Single-residue edits to a minibinder against a DUF5655 domain-containing protein

The target was a DUF5655 domain-containing protein from Eubacteriales, possibly represented by just one of its domains. Its binding site was a largely hydrophobic surface of β-strands, bordered by loops bearing polar, charged and aromatic side chains. All structures and binding effects described here were computed, and none was measured in a laboratory.

Target sequence: MLDNMLDALKKTPELLTIYEKLKTTLQERYPATVIACQASQIAFVHDELPYLVVTLPHRKKAGQEPYLILSVFLSKRLDNSRFVQITEPYANVWLHHLFLHCVQDLDTDILQWIDLAYRENELTSIPKITHV

Starting binder, 73 residues: GYYFKVIINRPIEHEGKRMIFRIPFESDSSEPTAFILVTVIDGDRSVSRSARVLLKNAAAKSRELKEEALKLI

A model of the two together, with the target as the first chain:
Amino acid sequence: MLDNMLDALKKTPELLTIYEKLKTTLQERYPATVIACQASQIAFVHDELPYLVVTLPHRKKAGQEPYLILSVFLSKRLDNSRFVQITEPYANVWLHHLFLHCVQDLDTDILQWIDLAYRENELTSIPKITHV
Amino acid sequence: GYYFKVIINRPIEHEGKRMIFRIPFESDSSEPTAFILVTVIDGDRSVSRSARVLLKNAAAKSRELKEEALKLI
């Protein structure tokens, strides 16, 4: 039986340090956030919609330095070189993926993108699909 | 390349029916794929449809699976 994502983070102290800084920062800025710790990810949720997901790499080569993966949920594609991949798994749901290797990587740009994602959920109820 | 998984669990309401999308996908440097599971719930009935697709095609396939599930419920 696999433990949850937080248990996995505790096995890598440098990643846990990064996550705790991220968590503390977002909880202070966005008190309405609900944090859902799941088996393989931690979701930051506002108004029942995820705006940020934190994951770990599935595979790790020997000697590769550890990192966290942040996935920022936006309604549109935002082009920036910091994003290692941008995907649209469902219409108008754009995941912008980036890596954190250290606490210093969590900078003003990333926090501004997270802020946009959080605030988009204030403007969005459960998405309504018009009758087809 | 990069190898990670993100699961999207979003409720959507359509004509009084509740839809739940669960899209675990893995990102890879060559040909990343997604596994899409759509469950439509209408009272005590439910219909699920799933597919594995290239990630670049996930939005279109999600729409197709939604439409298939809505026809069957």
């Amino acid at each position: 039986m696999l433990d949850n994502m937080l248990d996995a983070l505790k096995k890598t102290p440098e990643l846990l340090t990064i996550y705790e800084k991220l968590k503390t920062t977002l909880q202070e800025r966005y008190p309405a956030t609900v944090i859902a710790c799941q088996a393989s990810q931690i979701a930051f949720v506002h108004d029942e919609l995820p705006y940020l997901v934190v994951t770990l790499p599935h595979r790790k080569k020997a000697g590769q330095e550890p990192y966290l993966i942040l996935s920022v949920f936006l309604s549109k594609r935002l082009d920036n070189s910091r994003f290692v991949q941008i995907t649209e798994p469902y219409a108008n749901v754009w995941l912008h993926h980036l890596f954190l290797h250290c606490v210093q990587d969590l900078d003003t740009d990333i926090l501004q993108w997270i802020d946009l994602a959080y605030r988009e959920n204030e403007l969005t109820s459960i998405p309504k699909i018009t009758h087809v | 390349g990069y190898y990670f998984k993100v699961i999207i669990n979003r409720p959507i309401e359509h004509e009084g029916k509740r839809m739940i999308f669960r899209i675990p996908f893995e990102s890879d440097s060559s040909e990343p794929t997604a596994f899409i599971l759509v469950t439509v719930i209408d009272g005590d009935r439910s219909v699920s449809r799933s597919a594995r697709v290239l990630l670049k095609n996930a939005a279109a396939k999600s729409r197709e699976l939604k439409e298939e599930a809505l026809k069957l419920i």

In the starting model, the binder's first strand lay across the site, with Tyr3 and Ile7 forming backbone hydrogen bonds to target His58 and Gln41, respectively. Alternating side chains of this strand faced the target: Phe4 met Ile69 and His97, Val6 met Val53 and Leu95, and Ile8 met Phe73, Pro89 and Leu95. The binder's second strand added Ile23 and Phe25, while its helix placed Ala58, Ala59 and Ser62 against the target's Glu88–Tyr90 loop. Each mutant was compared with the parent sequence, meaning the best design up to that point.

With I12V, the binder was predicted to grip the target about as well as before. Ile12, in a binder loop, had rested against target Tyr90, whereas the shorter valine made no lasting contact. Binder Val6 and Ile7 also lost packing, while Phe4 gained contact with target Gln85. These changes were apparently minor or offset one another, and the edit was not kept.

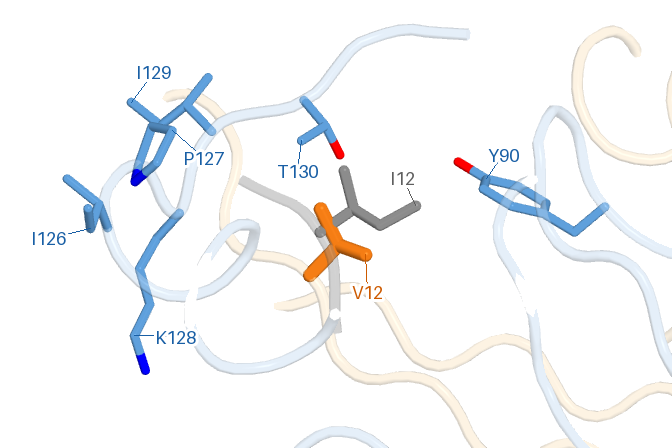
The I12V edit near target Tyr90 and Ile126–Thr130, with the old side chain in gray, the new one in orange and target residues in blue. Each close-up shows one of several predicted models, with close polar atoms joined by dashes; a bond that most other predictions lack is treated as absent in the text.

With E15Y introduced, the predicted affinity fell. Glu15, another binder loop residue, had no persistent partner on the target, and the tyrosine mutant could not be placed reliably in the site. No lost contact of the glutamate explained the decline, and the parent sequence was retained.

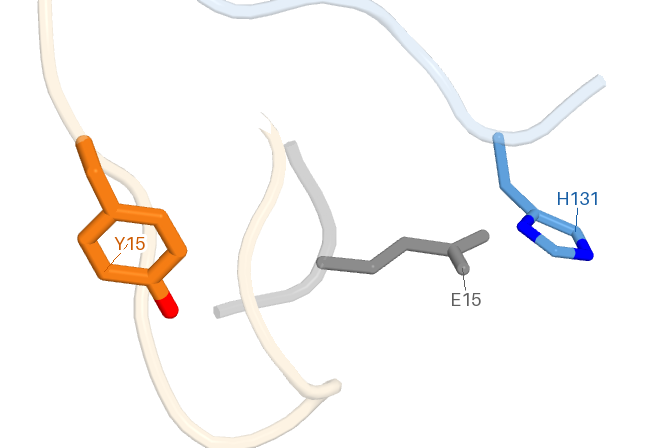
The E15Y mutant laid onto the parent's pose, with target His131.

Under S62T, the computed affinity moved sharply upward. Like the serine it replaced in the binder's helix, threonine hydrogen-bonded to the backbone of target Pro89 and lay against Tyr90. Elsewhere, binder Arg18 gained a salt bridge with target Glu48, and binder Arg10 lost contact with target Val93. Threonine keeps the hydroxyl and adds a methyl group, which may have improved the fit against the target loop, although the salt bridge could also have contributed. This mutant became the parent sequence.

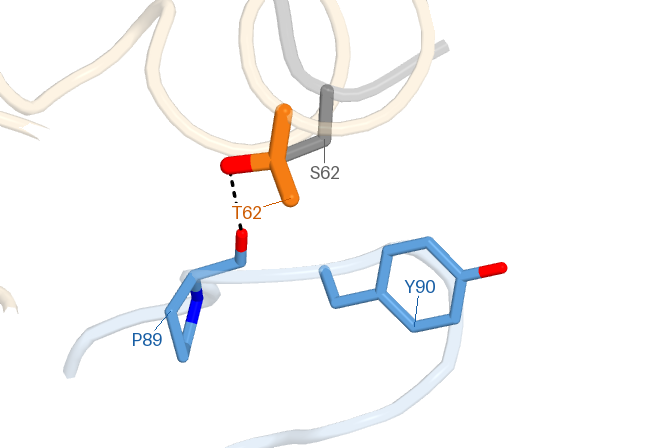
The S62T edit beside target Pro89 and Tyr90.

With E13I, the modelled grip on the target was far worse. Glu13, in a binder loop, had only grazed target Tyr90, yet isoleucine left the complex without a dependable arrangement. A flexible, charged side chain may suit this edge of the interface better than a hydrophobic one. The edit was discarded.

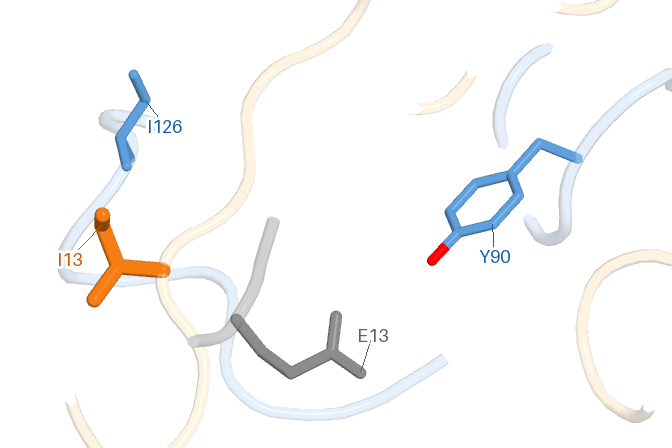
The E13I edit with target Tyr90 and Ile126.

With K5R introduced, the predicted affinity fell steeply. Lys5, on the binder's first strand, had made glancing contact with target Ser40, Gln41 and Thr55, and the arginine mutant had no well-defined binding position. Since the positive charge was preserved, the larger guanidinium group may have been difficult to accommodate. Lysine was retained.

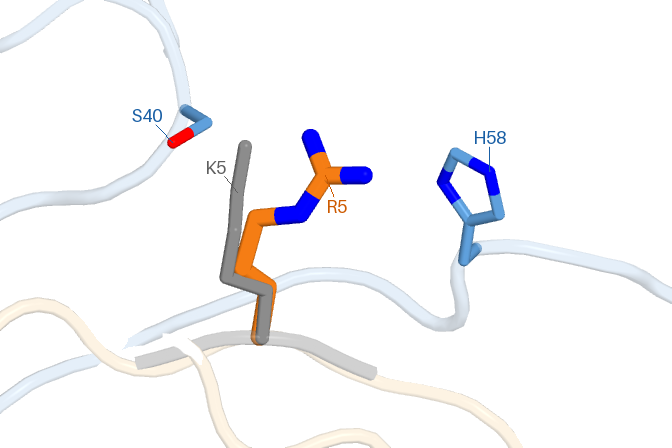
The K5R edit with target Ser40 and His58.

Under A58S, the computed affinity moved far downward. Ala58 of the binder's helix had lightly touched target Glu88 and Pro89, and with serine the binder's placement became uncertain. A hydroxyl may have been unwelcome beside the nonpolar proline ring, and serine also favors helices less than alanine does. The edit was not carried forward.

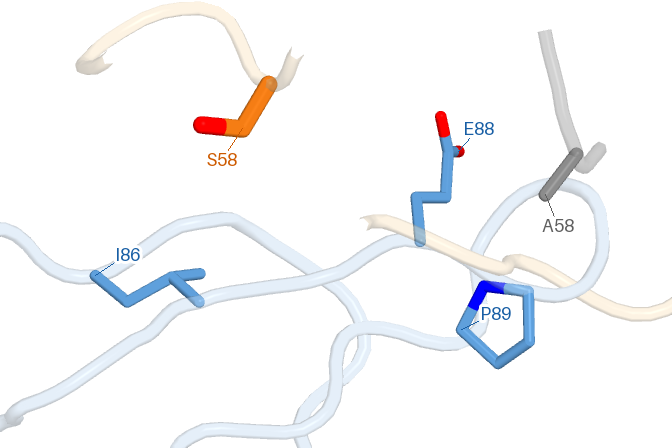
The A58S mutant laid onto the parent's pose, with target Ile86, Glu88 and Pro89.

With F21L, the binder was predicted to grip the target far better. Phe21, on the binder's second strand, had contacted target Pro89 and Tyr90. Leucine kept only the proline contact, while binder Arg10 came to rest against Tyr90. The smaller side chain may have preserved hydrophobic cover for the proline while allowing its neighbors to settle around the tyrosine. The S62T+F21L design became the parent sequence.

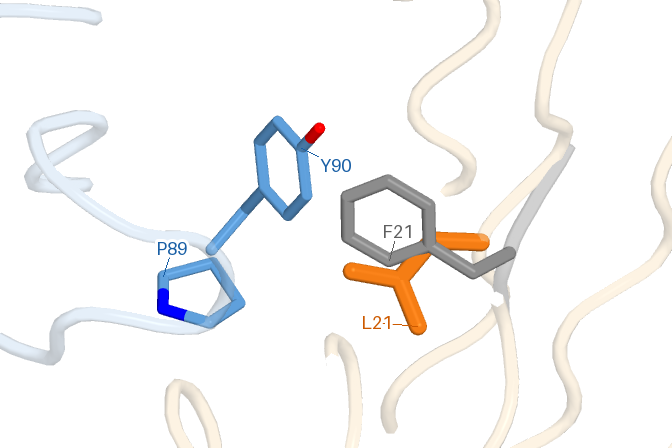
The F21L edit beside target Pro89 and Tyr90.

With R63L introduced, the expected affinity fell greatly. Neither arginine nor leucine at this position of the binder's helix engaged the target consistently. The binder nevertheless shifted, separating its Leu55 from target Thr87 and costing its Ala59 both packing and a backbone hydrogen bond with target Glu88. The effect was presumably indirect, perhaps through the seating of the helix, and the edit was dropped.

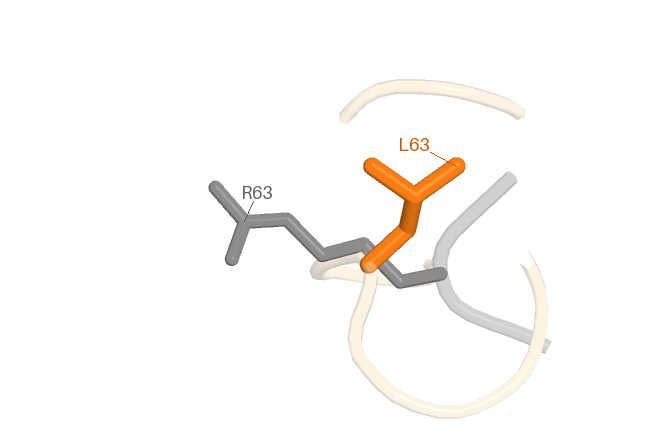
The R63L edit, with no target residue near enough to be drawn.

Under A58S, now made in the S62T+F21L parent sequence, the predicted affinity again moved steeply downward. Binder Ala58 had still brushed target Glu88 and Pro89, and serine again gave no trustworthy complex. The change at binder position 21 had evidently not made serine more acceptable, so alanine stayed.

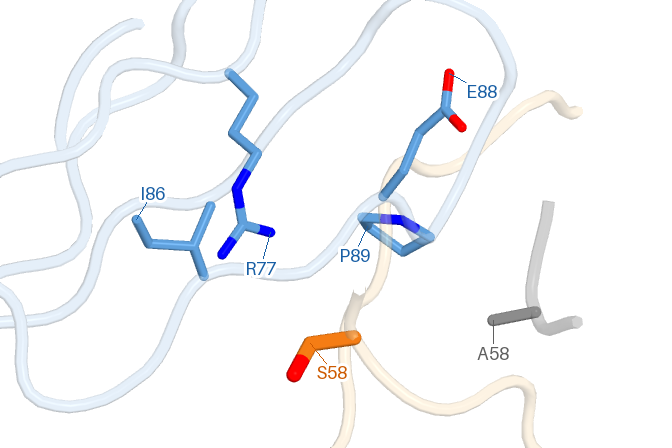
The A58S mutant laid onto the parent's pose, with target Arg77, Ile86, Glu88 and Pro89.

With E13I, also repeated in this background, the computed grip was far worse. Binder Glu13 by now formed a hydrogen bond to target Tyr90, which an isoleucine side chain cannot supply, and the mutant's position on the target was unresolved. That bond was probably only part of the explanation, since the edit had also been costly when the contact was faint. It was again rejected.

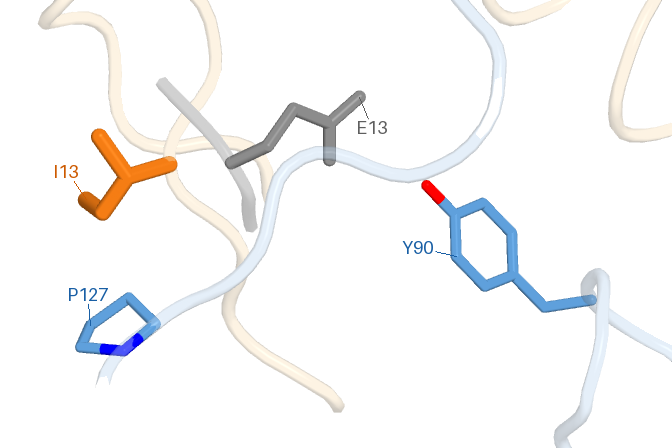
The E13I edit with target Tyr90 and Pro127.

With S29T introduced, the modelled affinity fell sharply. Neither residue at this binder loop position made sustained contact with the target, but packing was lost between binder Ile7 and target Gln41 and between binder Phe25 and target Thr87. The contacts did not reveal how an added methyl group caused these distant losses. Serine was kept.

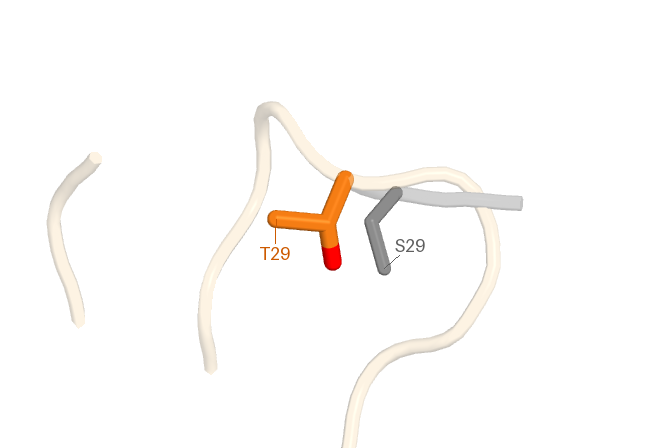
The S29T edit, with the parent laid onto the mutant's pose and no target residue close enough to be drawn.

Under G1F, the predicted affinity moved far downward. The binder's N-terminal glycine had only skimmed target Gln64, and the phenylalanine mutant could not be positioned with confidence. The terminus may need to be small or flexible, though so faint a contact offered little evidence. The parent sequence was unchanged.

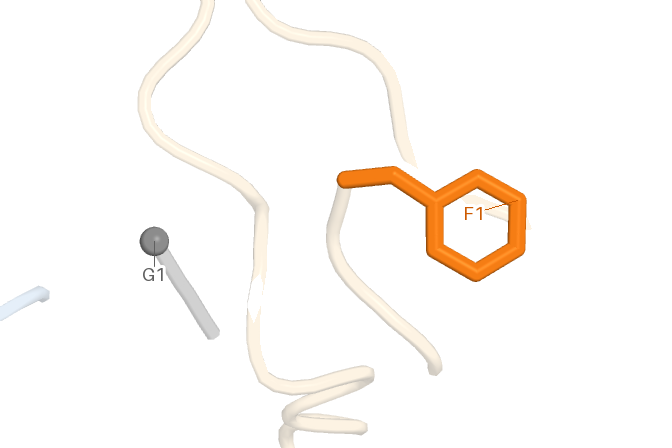
The G1F mutant laid onto the parent's pose, with no target residue close enough to be drawn.

With E13Y, the binder was expected to grip the target much less well. The hydrogen bond from binder Glu13 to target Tyr90 gave way to one from the new tyrosine to target Glu48. Binder Val6 and Phe25 lost their packing with target Val53 and Thr87, respectively, and binder Ala59 lost its backbone bond to target Glu88. Taken with E13I, this suggested that the position favored a carboxylate over uncharged, more hydrophobic groups, even one capable of hydrogen bonding. Glutamate was retained.

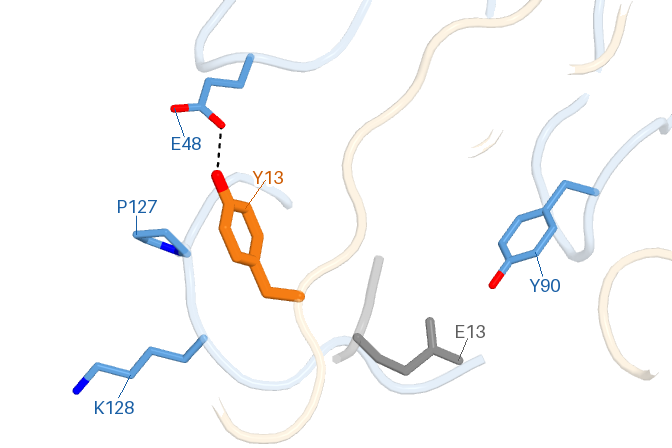
The E13Y edit with target Glu48, Tyr90, Pro127 and Lys128.

With I12L introduced, the computed affinity fell. Both isomers made only marginal contact with target Tyr90, so the contacts did not account for the difference. Valine, tolerated earlier, shares isoleucine's branching at the β-carbon, which may help to shape this binder loop. Leucine was not adopted.

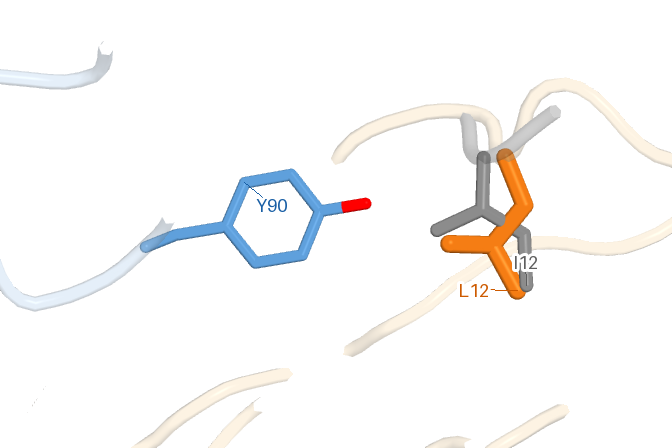
The I12L edit beside target Tyr90.

Under Y3V, the predicted affinity hardly moved. Valine, near the start of the binder's first strand, still lay against target His58, although the backbone hydrogen bond to that residue was no longer seen. The aromatic ring thus appeared dispensable, perhaps because valine suits strands and preserved some packing. Without a gain, the edit was not kept.

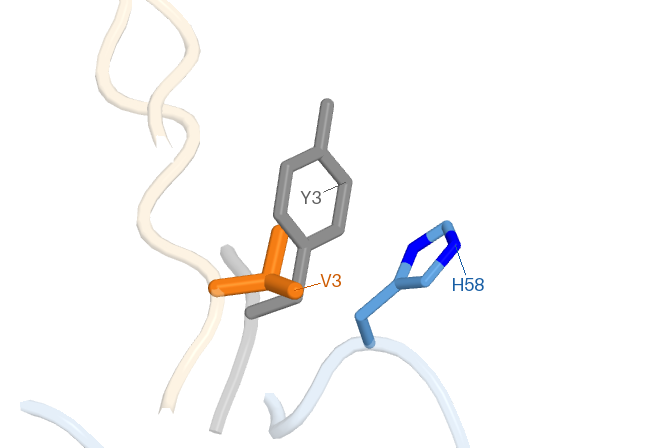
The Y3V edit beside target His58.

With P11W, the modelled grip was far worse. Pro11, at the end of the binder's first strand, had nestled against target Glu48 and Leu49, whereas tryptophan yielded no reliable binding geometry. The large indole may have crowded this spot, or proline's backbone restraint may have been needed ahead of the loop. Proline remained.

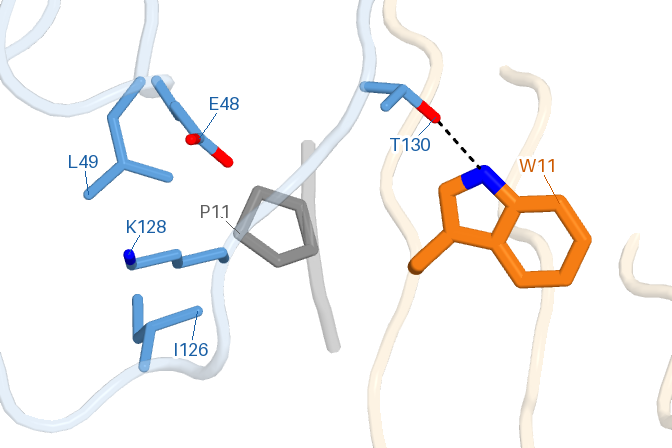
The P11W edit with target Glu48, Leu49, Ile126, Lys128 and Thr130.

With A59D introduced, the predicted affinity held roughly steady. Aspartate in the binder's helix preserved alanine's backbone hydrogen bond with target Glu88 and its packing against Glu88 and Tyr90. It also reached target Ala91 and hydrogen-bonded to its backbone, but brought a negative charge close to that of Glu88, while binder Leu55 lost contact with target Thr87. Gains and penalties plausibly cancelled, and the parent sequence stood.

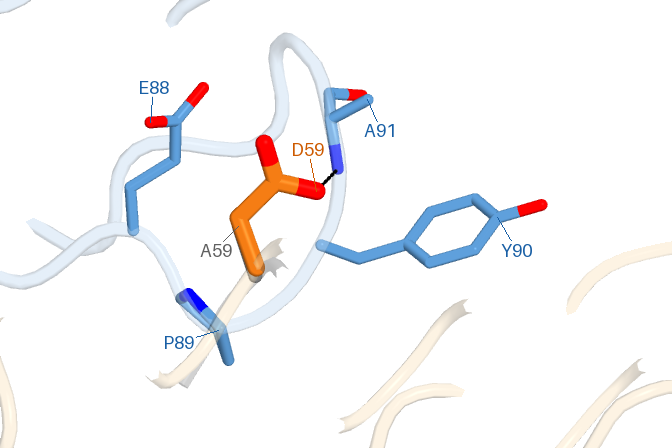
The A59D edit with target Glu88, Pro89, Tyr90 and Ala91.

Under K5S, the computed affinity was essentially unmoved. Binder Lys5 had lightly touched target Gln41 and Thr55, and serine did likewise while also brushing His58. The positive charge therefore seemed unnecessary, consistent with arginine's bulk or shape having caused the earlier loss. The edit was not carried forward.

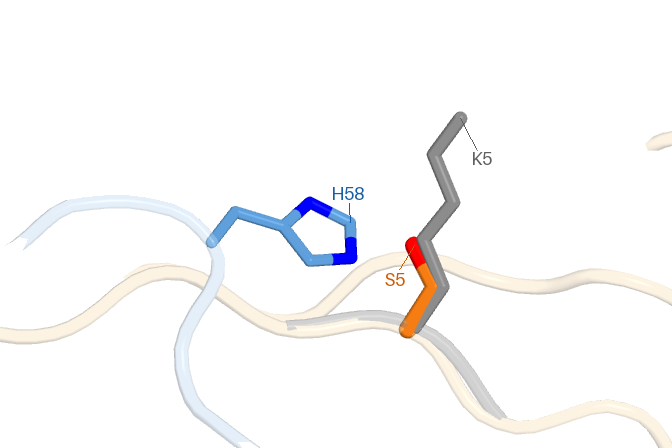
The K5S edit beside target His58.

With N9F, the binder was predicted to grip the target far worse. Asn9, on the binder's first strand, had been in slight contact with target Glu48 and Pro50, and the mutant found no convincing position. A large nonpolar ring may have suited the neighborhood of the target's glutamate less well than a small amide did. The edit was discarded.

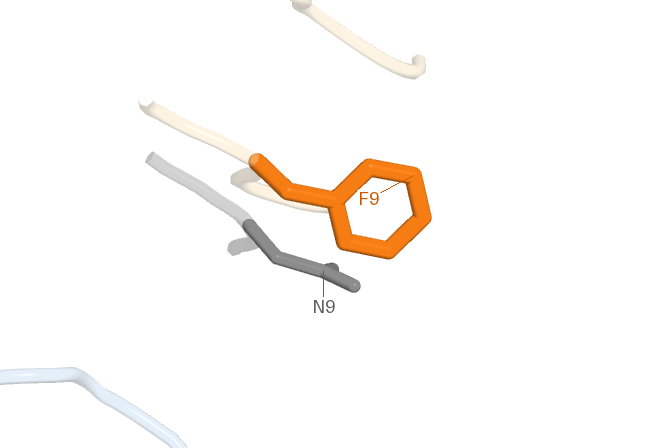
The N9F edit, with no target residue near enough to be drawn.

The best design overall was S62T+F21L. Its interface was modelled with confidence, and it was predicted to bind far better than the starting binder.

Final binder: GYYFKVIINRPIEHEGKRMILRIPFESDSSEPTAFILVTVIDGDRSVSRSARVLLKNAAAKTRELKEEALKLI

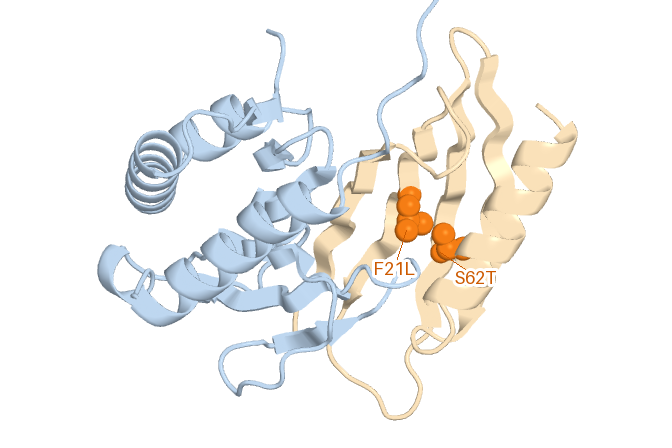
The whole final complex, with the target in pale blue, the binder in pale orange and the side chains changed by S62T+F21L as orange spheres.

Taken together, the predictions favored a binder that covered the target's strands with hydrophobic side chains. Binder Tyr2 lay against target Val84 and Phe99, Phe4 against Thr55, Ile69 and His97, Val6 against Val53 and Leu95, Ile8 against Phe73 and Pro89, and Phe25 against Gln85, Thr87, Leu95 and His97. These binder positions were never edited, so their importance was inferred from contacts alone. Backbone hydrogen bonds to target Gln41, His58 and Glu88, and a salt bridge from binder Arg18 to target Glu48, lined the edges.

The predicted gains arose at the target's Pro89–Tyr90 loop. There the models favored threonine over serine at binder position 62, leucine over phenylalanine at 21, alanine at 58, glutamate at 13 and a β-branched residue at 12. Binder positions 3, 5 and 59 accepted valine, serine and aspartate, respectively, without benefit. The predictions argued against aromatic replacements at binder positions 1, 9, 11, 13 and 15, and against arginine at 5, isoleucine at 13 and serine at 58. They also favored keeping binder Ser29 and Arg63, whose lack of lasting contact with the target did not make them safe to change.